# Editing a nanobody against a Paraglaciecola CPCC protein

The nanobody covers a surface of short strands, flanked by loops and small helices, on a cysteine-rich CPCC domain-containing protein from Paraglaciecola. All structures and binding outcomes here are computed predictions, not measurements.

Target: MSEISGEPATLFACPCCHYRTLTSQGAYEICTVCFWEDDGASEPDDNSSPNHMSVAQGQINFAKFGACDRDMLNHVDPEGKHKYLRASH

Starting nanobody: QVQLQESGGGLVQPGGSLRLSCAASGFTFSTAFMRWYRQAPGEEREFVAFISDDGSTINYADSVKGRFTISRDNGKNTLYLQMNSLKPEDTAVYFCVALLFYQPSSWGQGTQVTVSS

Predicted starting complex, target first:
Amino acid sequence: MSEISGEPATLFACPCCHYRTLTSQGAYEICTVCFWEDDGASEPDDNSSPNHMSVAQGQINFAKFGACDRDMLNHVDPEGKHKYLRASH
Amino acid sequence: QVQLQESGGGLVQPGGSLRLSCAASGFTFSTAFMRWYRQAPGEEREFVAFISDDGSTINYADSVKGRFTISRDNGKNTLYLQMNSLKPEDTAVYFCVALLFYQPSSWGQGTQVTVSS
């Protein structure tokens, strides 16, 4: 029932948007909500090569326009925020 | 089962060119976002290039911009990397990577590119 809601036992929070969209950590999985590629960067000051920015910058971008990178807006799931739980941070 | 097989690597002199291919099977290739990564001995994996599922978004690492071209042929389930003006610092194992939502990325076994005089 709650698979869409991002159950804590099966999904990990994206470091950028905090939605529980990831099936693993540090495995270069992309977040369907914000398009962050999880290369293992997790602390705000960590730089992420595939995302070309720090985690903090990705978080700022997501808050401003809904994706970690403006160029990726057309590739996020527009219903993604409704499918997953957002972890407290 | 996702399978990715890179080919086209080899030894080339500085200034030379190579074209890498990545044959994909076991998934719907046209829905995958694709990247090339590379890794030199003792180094961390380095992003090289990205292409979206429909080819509408393409990005490159600054170190290869203007020299490398990523492309895909969704009818042949194949990803390409055209590498021109090769330099010794381009020496690495090059990996084809399929990025799919709801699962960890899938990686090929890599193909060696060596740029040496």
């Amino acid at each position: 029932m709650s698979e869409i809601s991002g159950e804590p036992a099966t999904l990990f929070a994206c470091p950028c948007c905090h939605y529980r969209t990831l099936t693993s950590q540090g495995a270069y999985e992309i977040c369907t909500v914000c398009f962050w590629e999880d290369d293992g960067a997790s602390e705000p000051d960590d730089n992420s090569s595939p995302n070309h920015m720090s985690v903090a910058q990705g978080q700022i971008n997501f808050a401003k326009f809904g994706a970690c990178d403006r160029d990726m807006l057309n590739h996020v799931d527009p219903e993604g925020k409704h499918k997953y739980l957002r972890a407290s941070h | 089962q996702v399978q990715l097989q890179e080919s086209g690597g080899g030894l080339v002199q500085p200034g030379g060119s190579l074209r890498l291919s990545c044959a994909a099977s076991g998934f719907t290739f046209s829905t995958a976002f694709m990247r090339w990564y590379r890794q030199a001995p003792g180094e961390e994996r380095e992003f090289v290039a990205f292409i979206s599922d429909d080819g509408s978004t393409i990005n490159y690492a600054d170190s290869v911009k203007g020299r490398f071209t990523i492309s895909r042929d969704n009818g042949k389930n194949t990803l390409y990397l055209q590498m021109n003006s090769l330099k010794p610092e381009d020496t690495a194992v090059y990996f084809c990577v399929a990025l799919l939502f709801y699962q960890p990325s899938s990686w090929g076994q890599g193909t060696q590119v060596t740029v040496s005089s």

Numbering runs sequentially along each chain, and residues are the nanobody's unless marked as the target's. The starting nanobody is the current lead until a candidate outranks it.

## Ser105→Arg

Ser105 in CDR3 hydrogen-bonds to the backbone of target Ala27 and rests against target Tyr28. How does arginine fare here?

Result: Predicted affinity is far lower. No reliable binding arrangement emerges, perhaps because arginine is too long to let the backbones meet.

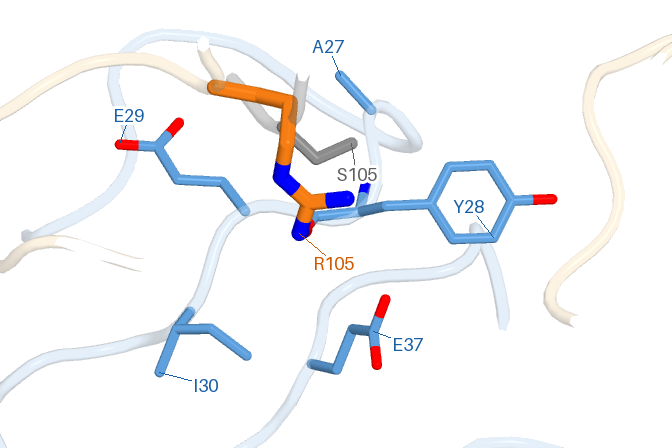
Ser105→Arg near target Ala27 and Tyr28, with the old side chain gray, the new orange and target residues blue. Here and below, any dashes link polar atoms that lie close in one sampled model; the description keeps to bonds found in a majority of the models.

## Ser105→Leu

What if nonpolar leucine replaces the same serine beside target Ala27 and Tyr28?

Result: This candidate ranks far lower and cannot be placed with confidence. Added bulk and the missing hydroxyl are plausible causes.

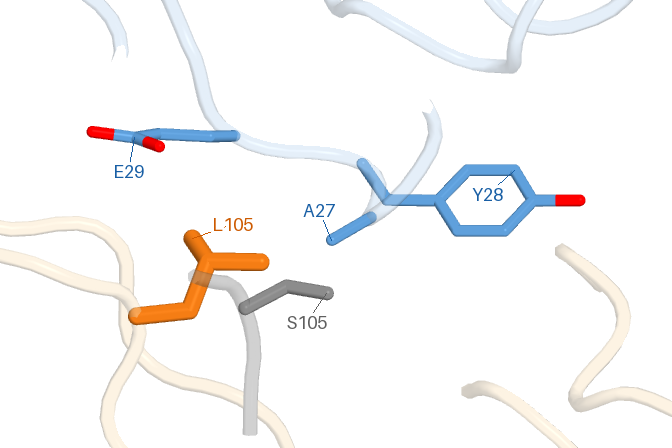
Ser105→Leu beside target Ala27, Tyr28 and Glu29.

## Leu99→Gln

Leu99 in CDR3 lies against target Ile30 and Glu37. What does glutamine do there?

Result: The modelled interaction gets much weaker, and its geometry is uncertain. Glutamine's longer reach may put its amide where it fits poorly.

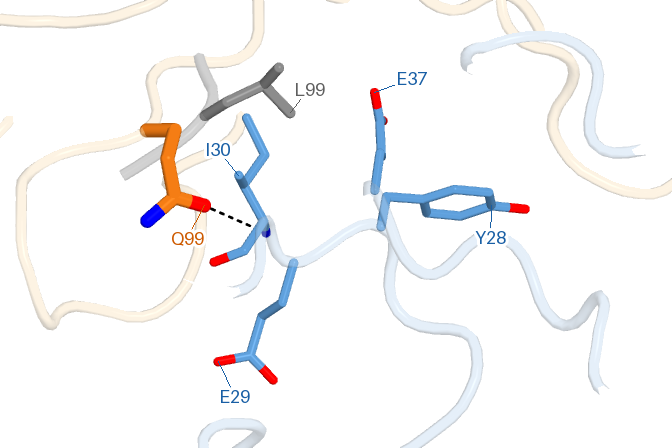
Leu99→Gln near target Ile30 and Glu37.

## Pro104→Ala

Pro104 in CDR3 only grazes target Thr23, Ser24, Ala27 and Glu29. Does switching to alanine matter?

Result: It is a poorer predicted binder, with no dependable placement. Such light contacts hardly explain this; proline's ring may brace the loop.

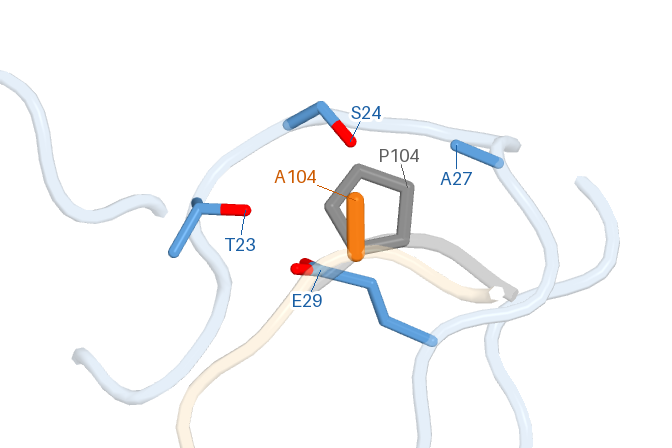
Pro104→Ala near target Thr23, Ser24, Ala27 and Glu29.

## Thr57→Tyr + Pro104→Thr + Ser105→Leu

Thr57 in CDR2 touches target Met72 and hydrogen-bonds to target His75, while Pro104 and Ser105 sit by target Ala27. What happens when all three change?

Result: Predicted affinity falls sharply, leaving the contacts unresolved. Ser105→Leu was damaging alone and could suffice to explain it.

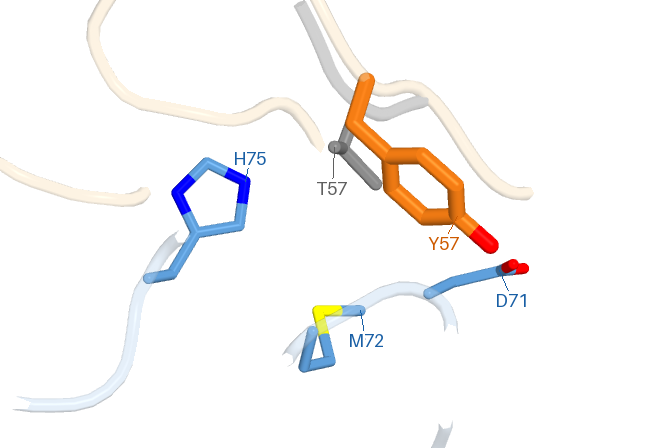
Thr57→Tyr overlaid on the earlier pose, near target Met72 and His75.

## Leu99→Ile + Phe101→Ser + Pro104→His

Phe101 in CDR3 covers target Ile30, Cys31, Thr32 and Phe35. Leu99 also meets target Ile30, and Pro104 skims the surface. How does this trio compare?

Result: It ranks far lower, without a convincing complex. Losing the aromatic cover may contribute, but no edit is isolated.

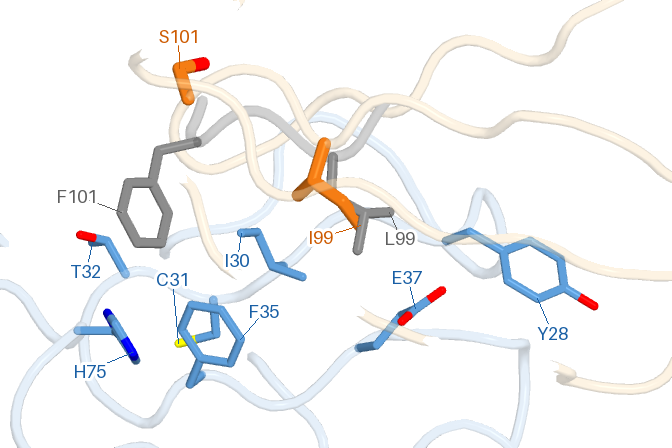
Phe101→Ser and Leu99→Ile overlaid on the earlier pose, near target Ile30 and Phe35.

## Phe101→Lys

How does lysine compare with Phe101's ring against target Ile30, Cys31, Thr32 and Phe35?

Result: The candidate is predicted to bind far worse, and its position is unclear. This largely nonpolar patch probably disfavors a charge.

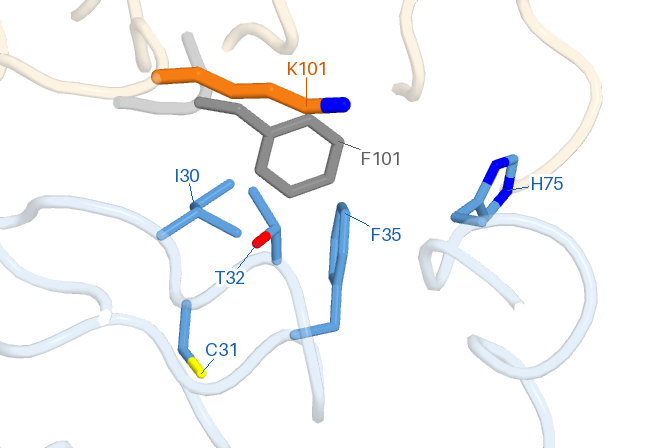
Phe101→Lys near target Ile30, Cys31, Thr32 and Phe35.

## Ser52→Asp + Leu99→Ile + Ser105→His

Ser52 in CDR2 touches target His75, Leu99 meets target Ile30, and Ser105 bonds to target Ala27. What follows from editing them together?

Result: The modelled interaction is much weaker, with no trustworthy contacts. Crowding at position 105 is one possible cause.

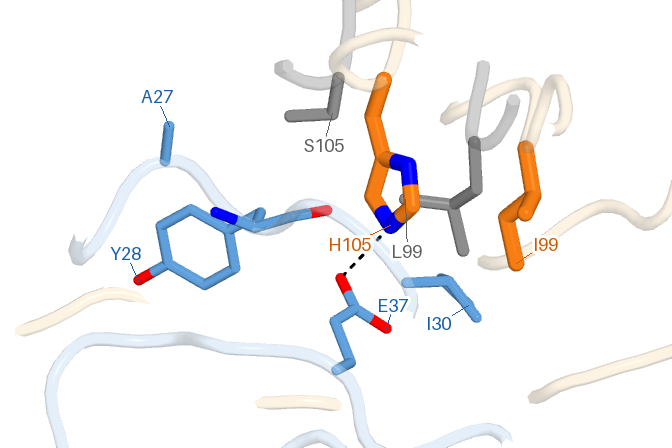
Ser105→His and Leu99→Ile near target Ala27, Tyr28 and Ile30.

## Leu99→Asn

Asparagine is about leucine's size, but polar. How does it fare in Leu99's place against target Ile30 and Glu37?

Result: The modelled interaction gets much stronger, making this the current lead. Asn99 still touches target Ile30, and both it and Ser105 gain hydrogen bonds to the backbone of target Tyr28. Phe33 loses contact with target Ile30, and Arg35 with target Pro50. Being one carbon shorter than glutamine probably lets asparagine bond without crowding.

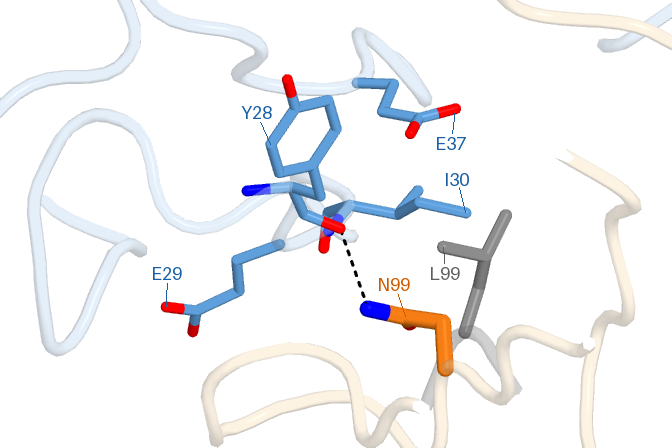
Leu99→Asn near target Tyr28, Ile30 and Glu37.

## Ser105→Gln

With Asn99 carried forward, Ser105 bonds to the backbones of target Ala27 and Tyr28. What about glutamine, which is also polar?

Result: Predicted affinity is much lower. Gln105 touches target Tyr28 and bonds to target Ala27, but the backbone-to-backbone bond disappears, as does Gln103's bond to target Glu29. The extra length probably displaces the loop.

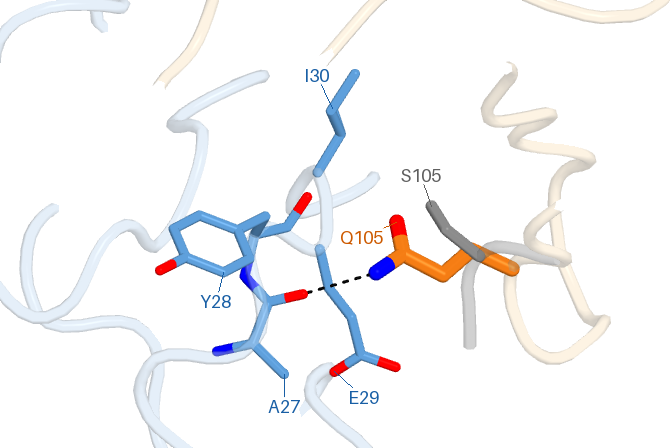
Ser105→Gln near target Ala27 and Tyr28, with the old binder overlaid on the new pose.

## Ser56→Thr + Phe101→Gly + Tyr102→Asp

Ser56 in CDR2 brushes target His75, Phe101 covers the nonpolar patch, and neighboring Tyr102 contacts target Thr32 and Tyr84. Where does this combination rank?

Result: It ranks lower. Thr56 stays peripheral, Gly101 only grazes target Thr32, and Ser105 loses its bond to target Ala27. A new hydrogen bond from Asp102 to target Tyr84 may partly offset these losses.

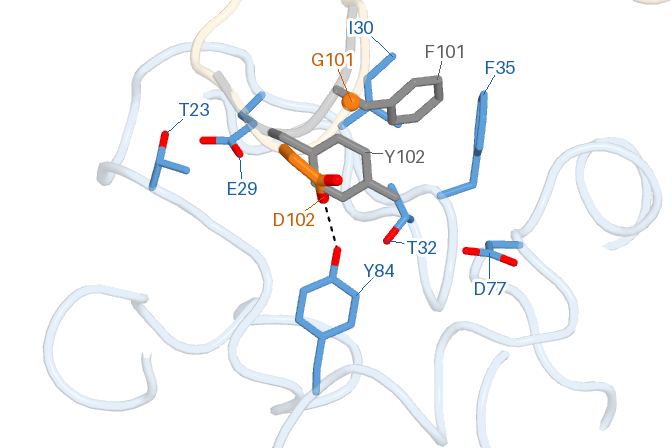
Tyr102→Asp and Phe101→Gly near target Thr32, Phe35 and Tyr84.

## Arg35→Asn

Arg35 in CDR1 forms a salt bridge with target Glu37. What does a shorter, neutral amide do?

Result: This is a far poorer predicted binder with no settled placement, probably because the charge pairing is gone.

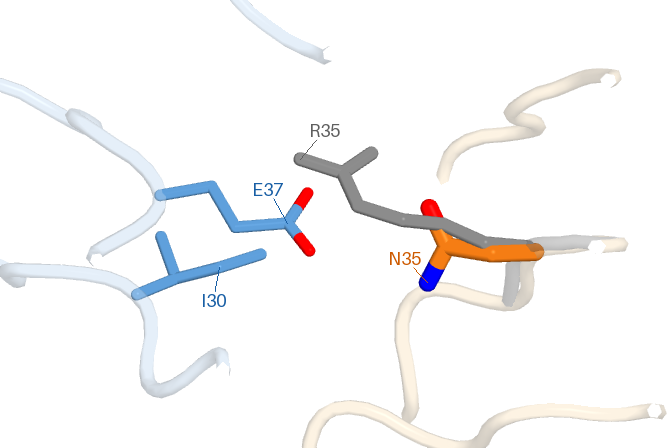
Arg35→Asn overlaid on the earlier pose, near target Ile30 and Glu37.

## Tyr102→Gly + Pro104→Ser + Ser105→Tyr

Tyr102 meets target Thr32 and Tyr84, Pro104 now rests on target Ala27, and Ser105 bonds alongside. How does the reshaped CDR3 perform?

Result: It ranks far lower, and no clear interface emerges. A looser loop and bulk at position 105 could both contribute.

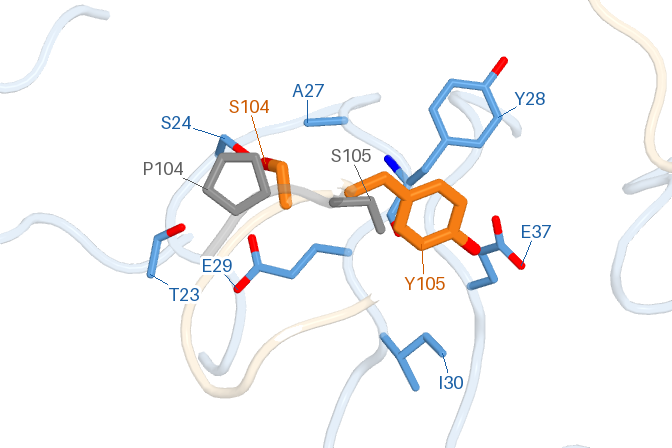
Ser105→Tyr and Pro104→Ser overlaid on the earlier pose, near target Ala27 and Tyr28.

## Phe101→Glu + Gln103→Ile + Ser105→Gln

Gln103 makes a backbone hydrogen bond with target Glu29, between Phe101 on the nonpolar patch and Ser105 at target Ala27. What does replacing all three do?

Result: Predicted binding is far worse, with uncertain geometry. Ser105→Gln already hurt alone, and a charge at position 101 may add to the cost.

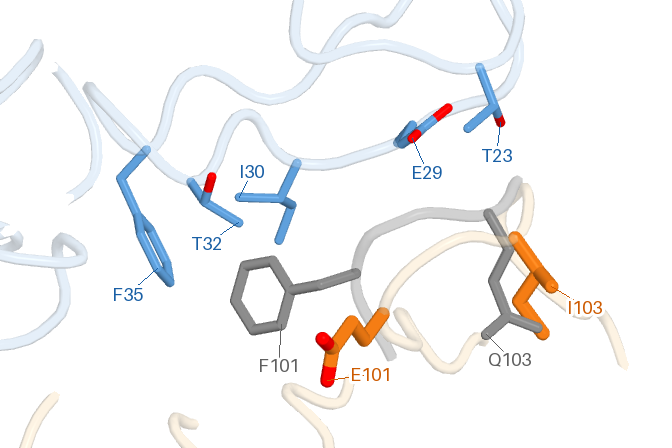
Phe101→Glu and Gln103→Ile overlaid on the earlier pose, near target Glu29, Ile30 and Phe35.

## Arg35→Leu + Ser52→Thr + Pro104→Phe

The original residues contact target Glu37, His75 and Ala27, respectively. How does a more hydrophobic set fare?

Result: Predicted affinity is lower. The nanobody sits differently, with Leu35 on target Ala63, Thr52 on target Gln59 and Phe104 lacking a consistent partner. The lost salt bridge may explain the move.

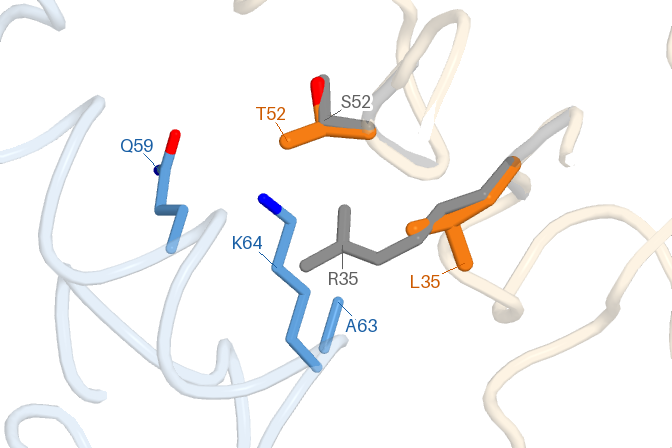
Arg35→Leu and Ser52→Thr near target Gln59 and Ala63, with the old binder overlaid on the new pose.

## Arg35→Leu

What if leucine replaces Arg35, the partner of target Glu37, with no other edit?

Result: The modelled interaction gets far weaker. The nanobody again shifts, bringing Leu35 to target Ala63, which suggests that the salt bridge helps set its orientation.

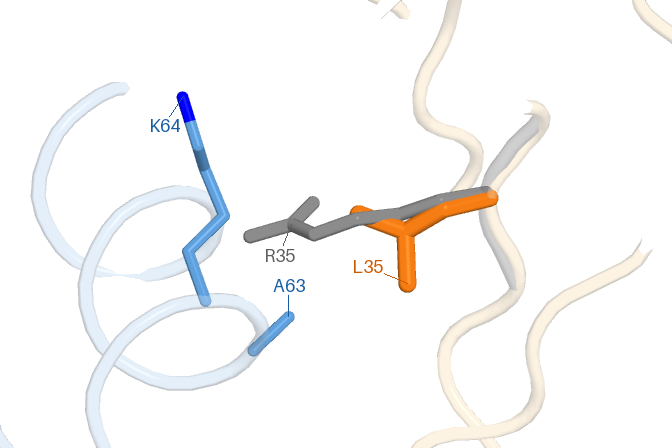
Arg35→Leu near target Ala63 and Lys64, with the old binder overlaid on the new pose.

## Phe33→Tyr + Asn99→Ala + Tyr102→His

Phe33 in CDR1 touches target Phe35 and His75, Asn99 bonds to target Tyr28, and Tyr102 meets target Thr32 and Tyr84. What do these edits do together?

Result: The candidate is predicted to bind better and becomes the current lead. Tyr33 keeps the same partners, while Ala99 gives up the hydrogen bond but still touches target Ile30. His102 retains both contacts and adds a hydrogen bond to target Tyr84, and Phe101 regains contact with target Cys31. The new bond and a compact residue 99 may help, though no single edit can be credited.

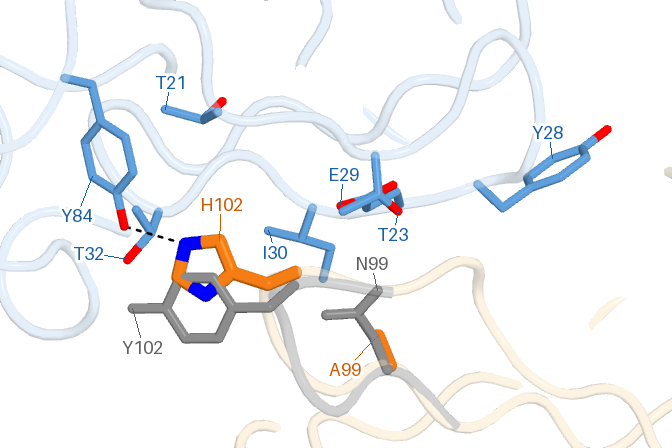
Tyr102→His and Asn99→Ala near target Ile30, Thr32 and Tyr84.

## Phe33→Tyr + Leu99→Ala + Tyr102→His: the final design

The best design carries these three edits and ranks far higher than the start, with a confidently predicted interface.

Final nanobody: QVQLQESGGGLVQPGGSLRLSCAASGFTFSTAYMRWYRQAPGEEREFVAFISDDGSTINYADSVKGRFTISRDNGKNTLYLQMNSLKPEDTAVYFCVAALFHQPSSWGQGTQVTVSS

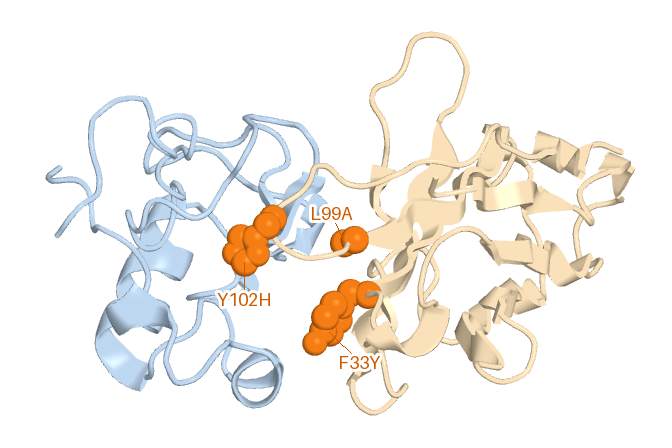
The final complex, with the target pale blue, the binder pale orange and side chains differing from the start as orange spheres.

## What this target wants

The predictions favor a CDR3 lying close along target Ala27 to Thr32. That means serine at 105, proline at 104 and a compact residue at 99, either asparagine or, in the final combination, alanine. They also favor Phe101 over the nonpolar patch and positively charged Arg35 opposite target Glu37.

Around this core, the best design places an aromatic residue 33 against target Phe35 and His75, and a hydrogen-bonding histidine at 102 beside target Tyr84. Framework Tyr37, Phe47 and Trp107, along with Phe50 in CDR2, supply further aromatic contacts but remain untested.

For predicted affinity, avoid larger side chains at 105, glutamine at 99, alanine at 104, a charge in place of the ring at 101, and a neutral residue at 35.